# Reading a minibinder's interface with holo-[acyl-carrier-protein] synthase

The target is holo-[acyl-carrier-protein] synthase from Bacillota.

Target sequence: MIEGIGLDIIELRRIDRLRKKQTRFAERILTERELEIFNDLSDRRQTEFLAGRFAVKEAFSKAKGTGIGKDLSFTDIEVLRAETGQPTITLPLDYQSSSFVSISHSEDYAVAQVVLMKKIEN

Starting binder: GVEDLDAAGRAEFIRDAERIFGRYERLIRANPGSEEVLDAAVNAGEEILDRALRSPNPRFRAEATRIVTGYLNIVFHSYFANR

Every structure here is predicted, and every outcome is computed from those models rather than measured.

## The loops and the rim of the interface

Problem: Binder N57 lies in a loop and Y71 in helix 3, neither in steady contact with the target. What does N57S/Y71H do?

Solution: The mutant ranks worse, so the starting binder remains the working design. No reliable binding mode emerges, perhaps because the substitutions disturb the binder's own fold.

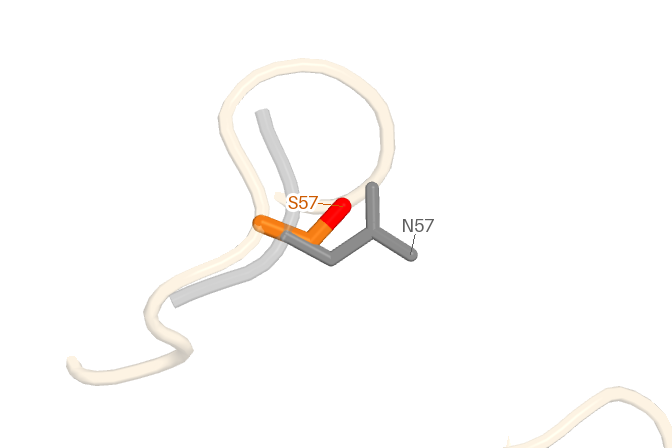
N57S is overlaid on the earlier pose, old side chain gray and new orange, with no target residue (otherwise blue) near enough to draw. Only one of the repeated predictions is pictured each time, with dashes for its possible hydrogen bonds; the description keeps to bonds found in a majority of the models.

Problem: D50A/P56D/P58S/A64M spans helix 2, the next loop and helix 3, replacing residues with no lasting target contact. Does it matter?

Solution: Predicted affinity is lower, and the complex is uncertain. Removing two prolines may loosen the turn between the helices.

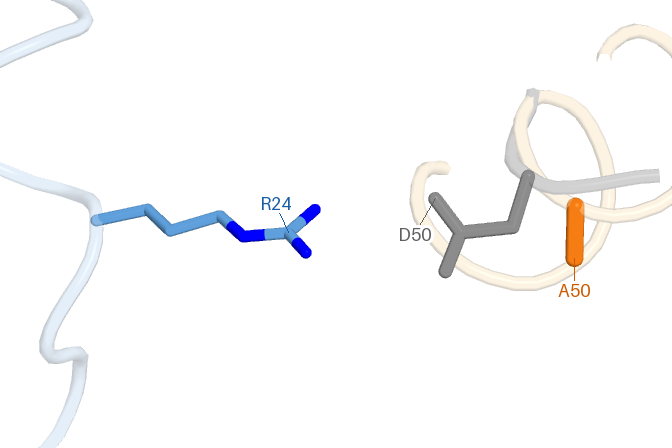
D50A is overlaid on the earlier pose beside target R24.

Problem: R29 in helix 1 and loop residues S34 and N57 also lack steady target partners. How does R29E/S34D/N57S fare?

Solution: It underperforms in silico and cannot be placed with confidence. N57S has now appeared in two losing mutants, which makes it a suspect, though it is never tested alone.

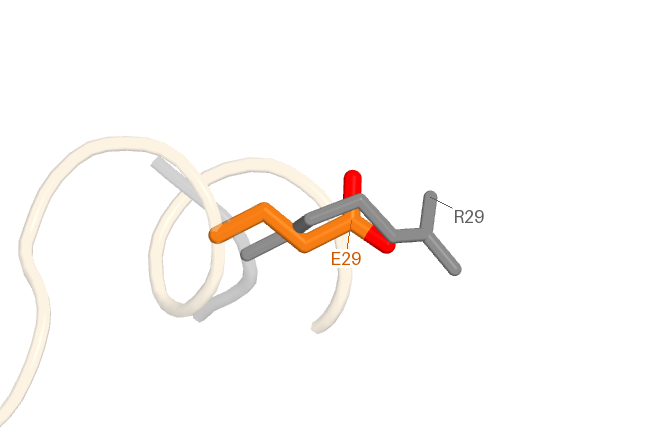
R29E is overlaid on the earlier pose, with no target residue nearby.

Problem: V42 in helix 2 rests against target Q22, while R66 in helix 3 has no regular partner. What follows from V42L/R66Y?

Solution: The mutant ranks worse. Its placement is unclear, but leucine may be too bulky for the space beside target Q22.

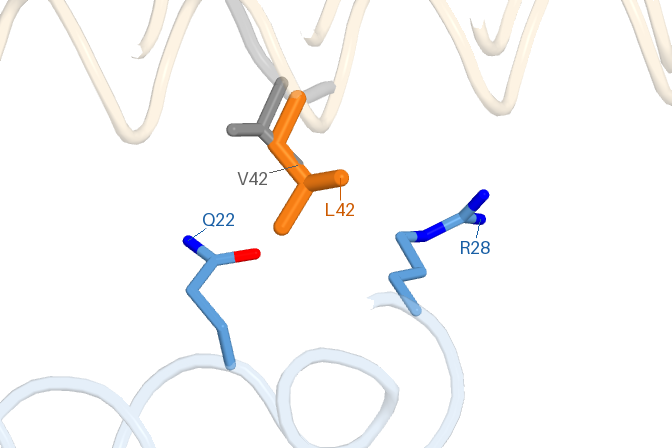
V42L is overlaid on the earlier pose near target Q22 and R28.

Problem: N43 in helix 2 makes no steady contact, and G70 in helix 3 grazes target G69 and K70. What about N43Y/G70L?

Solution: Predicted affinity falls, and no convincing complex forms. A leucine replacing glycine could crowd the target loop.

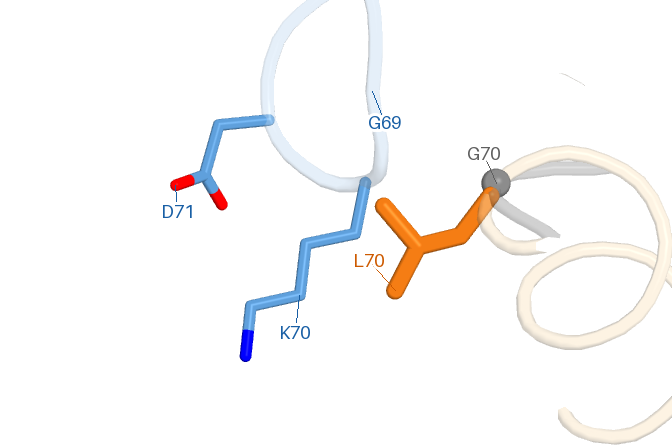
G70L is overlaid on the earlier pose by target G69, K70 and D71.

## The end of helix 3

Problem: Binder F80 nestles among target I10, R14, I15, L18, F25 and F54. Both it and loop residue N82 make backbone hydrogen bonds to target R14, while I74 brushes target I68 and G69. How does I74Q/F80M/N82W compare?

Solution: It underperforms the working design in silico, with no dependable pose. Flexible methionine probably fills this hydrophobic pocket less well than a flat phenyl ring.

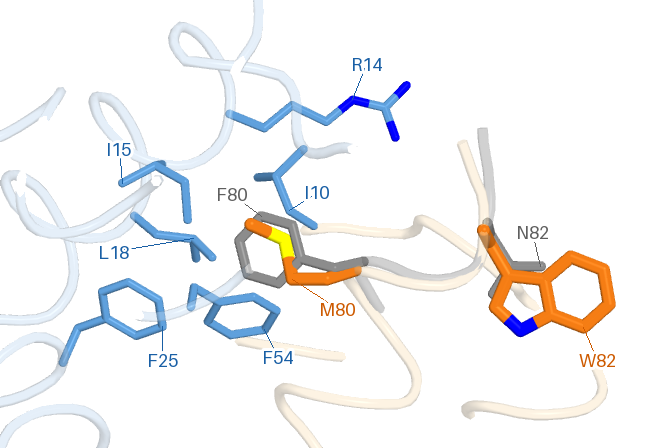
F80M and N82W appear with target I10, R14, I15, L18, F25 and F54.

Problem: Binder F76 lies against target L18, F25 and R28, and H77 hydrogen-bonds to target E58. What does F76W/H77K bring?

Solution: It ranks worse, and its binding mode is unresolved. Tryptophan may be too large, and lysine, despite its complementary charge, may miss histidine's hydrogen-bond geometry.

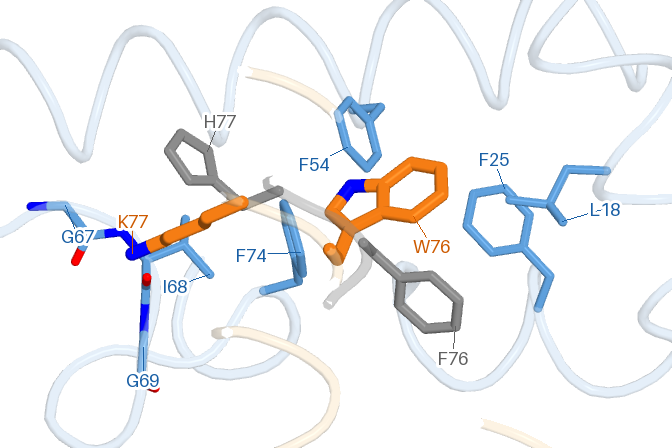
F76W and H77K are overlaid on the earlier pose among target residues including L18, F25, F54 and F74.

## The scaffold and the face of helix 2

Problem: Binder E12 in helix 1, S34 in a loop and P58 in helix 3 have no steady hold on the target. What happens with E12R/S34D/P58E?

Solution: Predicted affinity is far higher, and this becomes the working design. None of the new residues engages the target, although binder E46 gains a salt bridge to target R24. The benefit is presumably indirect, through charge balance or helix positioning.

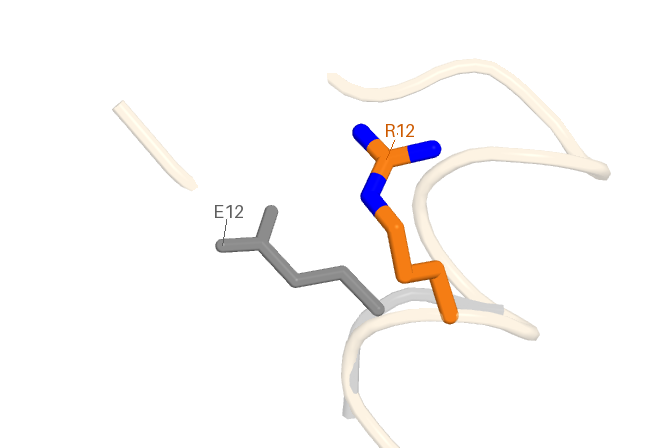
E12R appears with no target residue in range.

Problem: In helix 2, E35 forms a salt bridge with target R17, and D39 touches target K21 and hydrogen-bonds to target Q22. Binder F80 occupies its pocket. Where does E35Q/D39A/F80W land?

Solution: It ranks far worse, without a trustworthy complex. Removing two acids opposite a basic helix and enlarging the pocket residue could each contribute.

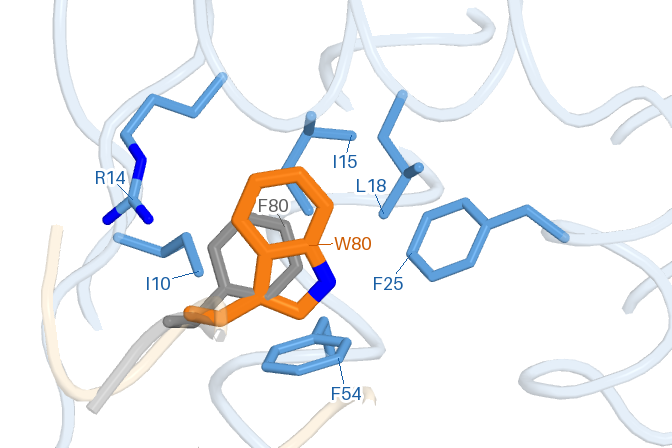
F80W is overlaid on the earlier pose amid target I10, R14, I15, L18, F25 and F54.

Problem: Binder E46 pairs with target R24 and R28, and L72 leans on that R28. Binder N73 hydrogen-bonds to target S73 and the G69 backbone, and H77 to target E58. What comes of E46Q/L72Y/N73Y/H77F?

Solution: Predicted affinity drops sharply, and the mutant finds no clear placement. The likely cost is trading salt bridges and directed hydrogen bonds for neutral or bulky groups.

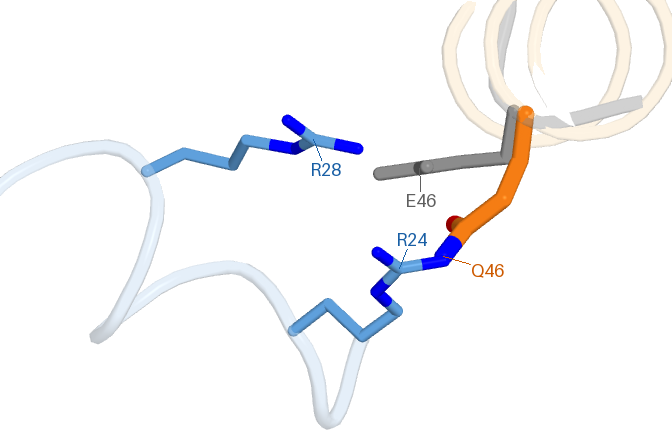
E46Q is overlaid on the earlier pose facing target R24 and R28.

Problem: Binder V42 presses on target Q22, while A64 in helix 3 has no steady partner. How does V42A/A64M do?

Solution: It outperforms the working design in silico and replaces it. A42 only skims target Q22, which now hydrogen-bonds to binder N43 instead of D39 and meets binder F76. Target L18 exchanges binder L38 and F76 for Y79. A smaller residue at 42 may let the helices settle, consistent with the V42L result, but A64M could also contribute.

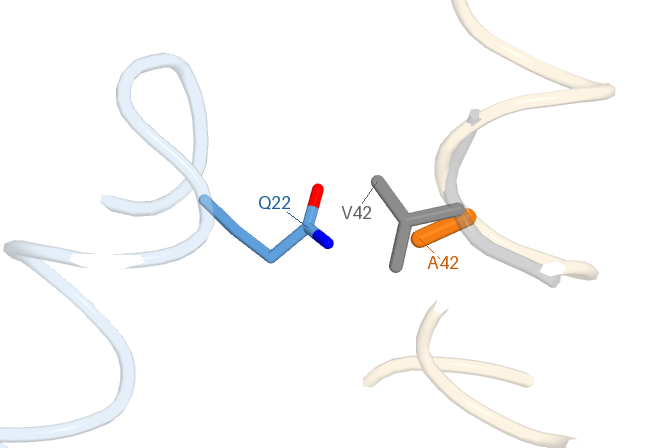
V42A appears beside target Q22.

## Around target R28 and K70

Problem: In helix 3, L72 contacts target R28 and I74 contacts target K70. What is the effect of L72W/I74Y?

Solution: The mutant ranks far worse. W72 still reaches target R28, but Y74 has no steady contact, and binder N73 loses its packing against target G69, while A42 gains packing on target Q22. The larger rings may shift helix 3 against the target loop.

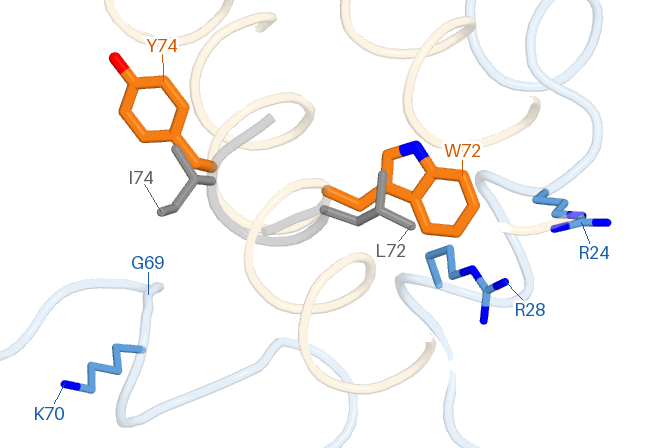
L72W and I74Y appear with target R24, R28, G69 and K70.

Problem: F21 and R29 in helix 1, A40 in helix 2 and Y71 in helix 3 make no lasting target contacts. What does F21L/R29E/A40E/Y71H change?

Solution: Predicted affinity is higher, and all four substitutions carry forward. H71 lightly touches target K70, and binder R83 gains a hydrogen bond to the target I9 backbone. Added negative charge may suit this basic site. Both R29E and Y71H appeared in losing mutants earlier, so a group's result need not hold for each member.

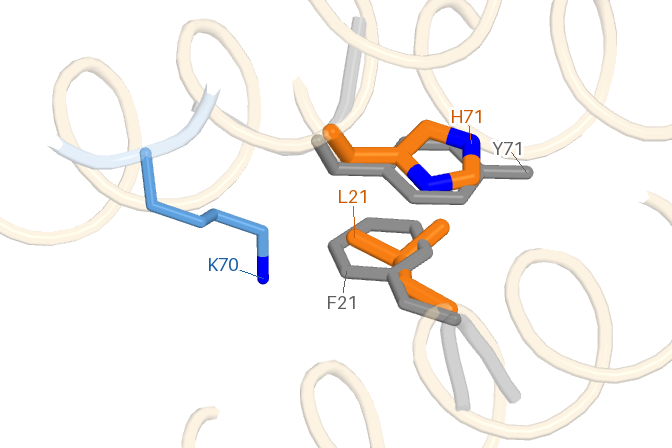
Y71H and F21L appear with target K70.

Problem: Binder E46 bridges target R24 and R28, L72 touches target R28, F76 covers target Q22, F25 and R28, and F80 fills the pocket. How does E46R/L72H/F76L/F80L rank?

Solution: It ranks far worse, with no credible binding mode. Arginine at 46 would face two positive charges, and the leucines probably leave space that the rings filled.

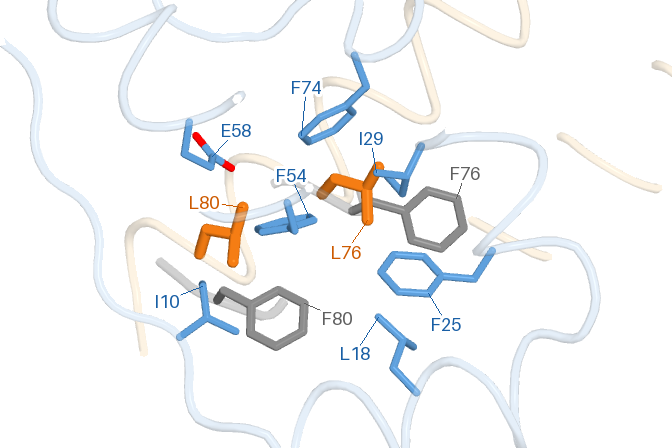
F80L and F76L are overlaid on the earlier pose among target residues including I10, L18, F25 and F54.

## Binder N73 and the surrounding helices

Problem: Binder D39 pairs with target K21, N73 holds target G69 and S73, and F76 sits over target F25. Terminal R83 engages target D8 and I9. What results from D39P/N73I/F76R/R83A?

Solution: The mutant underperforms heavily in silico, and its contacts cannot be assigned. Proline may distort helix 2, while the other substitutions remove polar groups or put charge against a hydrophobic patch.

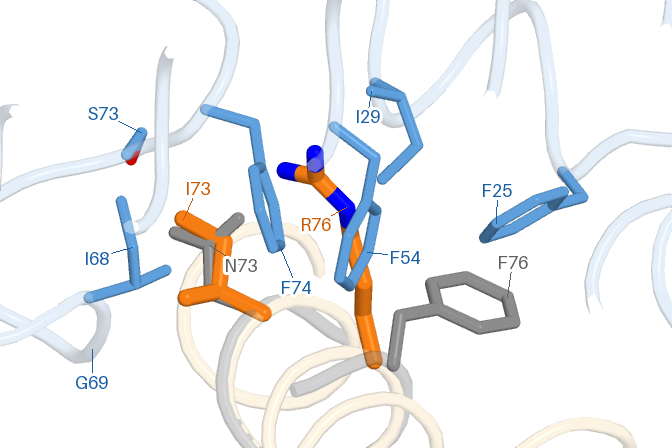
F76R and N73I are overlaid on the earlier pose near target residues including F25, I68, S73 and F74.

Problem: Neither binder R26 in helix 1 nor binder E58 in helix 3 has a steady target contact. What of R26E/E58P, which restores the original proline?

Solution: Predicted affinity is about the same, and the working design stays. Neither new residue engages the target, and glutamate at binder position 58 seems unnecessary for keeping the earlier gain.

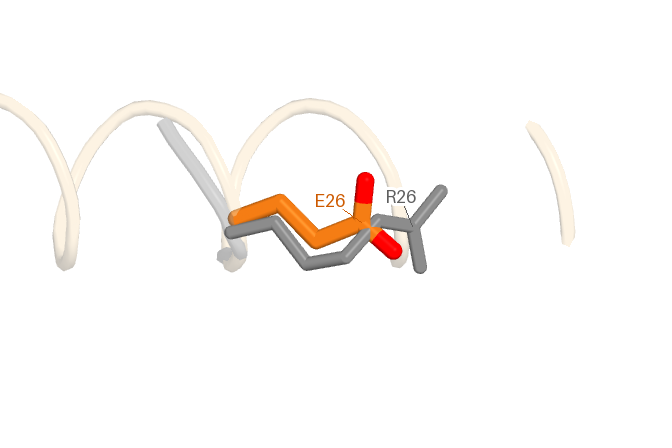
R26E appears without any neighboring target residue.

Problem: Binder D39 forms a salt bridge with target K21, A42 skims target Q22, and N73 hydrogen-bonds to target G69 and S73. How does D39E/A42T/N73L perform?

Solution: Predicted affinity is far lower, and the pose is uncertain. Leucine resembles asparagine in size but cannot make its side-chain hydrogen bonds, a plausible cause alongside added bulk at 39 and 42.

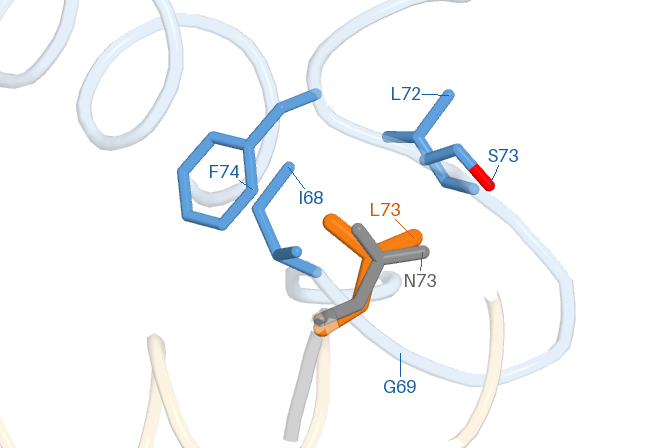
N73L is overlaid on the earlier pose with target I68, G69, L72, S73 and F74.

Problem: R12 and G22 in helix 1 lack steady contacts, while binder I74 rests on target K70. What does R12E/G22D/I74V do?

Solution: It ranks about level and is not adopted. V74 keeps the contact with target K70, which D22 just reaches. Binder R12 also appears dispensable, leaving S34D a candidate for the gain from E12R/S34D/P58E, though no mutant isolates it.

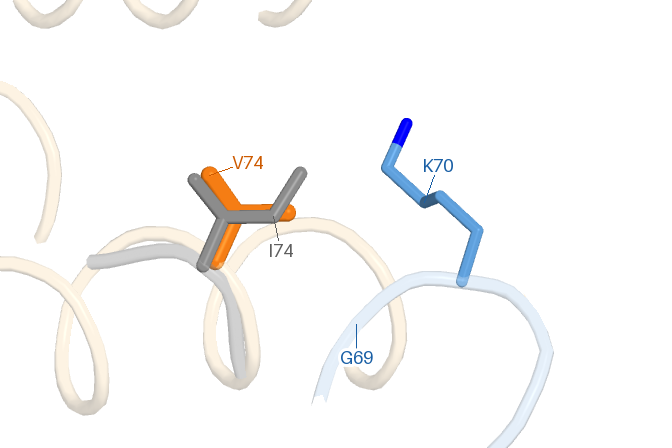
I74V appears beside target G69 and K70.

Problem: F13 and Y24 in helix 1 have no regular target partners, D50 now pairs with target R24, and N73 hydrogen-bonds to target G69 and S73. Where does F13Y/Y24L/D50E/N73D stand?

Solution: It ranks worse. E50 loses the salt bridge. D73 keeps the bond to target S73 but exchanges the backbone of target G69 for that of F74, and binder H77 gains packing on target I68 and F74. These gains apparently fail to offset the lost contacts or the changes within helix 1.

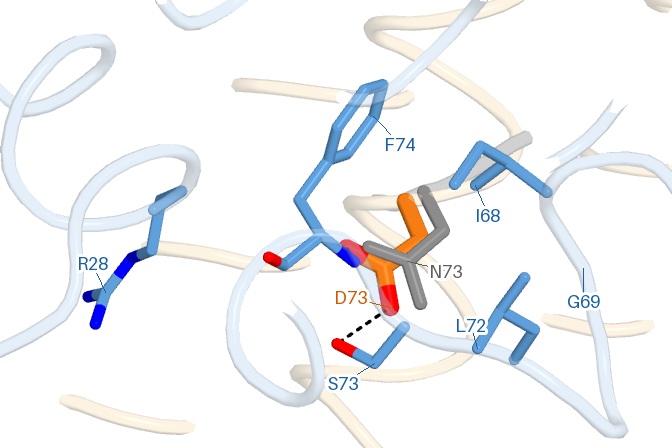
N73D appears with target R28, I68, G69, L72, S73 and F74.

## The whole interface

The best design carries E12R/F21L/R29E/S34D/A40E/V42A/P58E/A64M/Y71H. It ranks far better than the start and has a confidently predicted interface.

Final binder: GVEDLDAAGRARFIRDAERILGRYERLIEANPGDEEVLDEAANAGEEILDRALRSPNERFRAEMTRIVTGHLNIVFHSYFANR

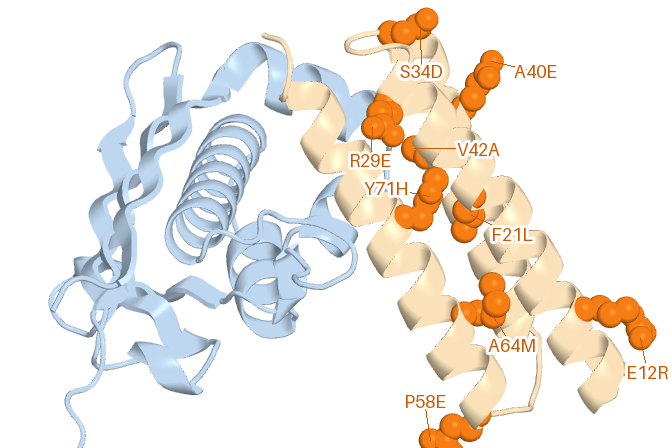
The final complex shows the target in pale blue and the binder in pale orange, with side chains changed from the start as orange spheres.

The predictions favor a hydrophobic center on helix 3: phenylalanine at 80 in the pocket around target I10, I15, L18 and F54, phenylalanine at 76 over target F25, and Y79 against target L18. Aliphatic side chains at 72 and 74 suit target R28 and K70. Beside them, the models prefer hydrogen bonds from binder N73 to target G69 and S73, from H77 to target E58, and from N43 to target Q22, with a small residue at 42.

Around this center, they favor acids facing the target's basic residues: binder E35 and D39 toward R17 and K21, E46 toward R24 and R28, D50 toward R24, and E25 toward K70. Binder R83 supplies the opposite charge for target D8.

Mutants that enlarge the packing residues, replace the central phenylalanines or N73, or remove the interface acids all rank worse, although each carries several substitutions. The predicted gains come from preserving these contacts while adjusting the rim and the scaffold behind them.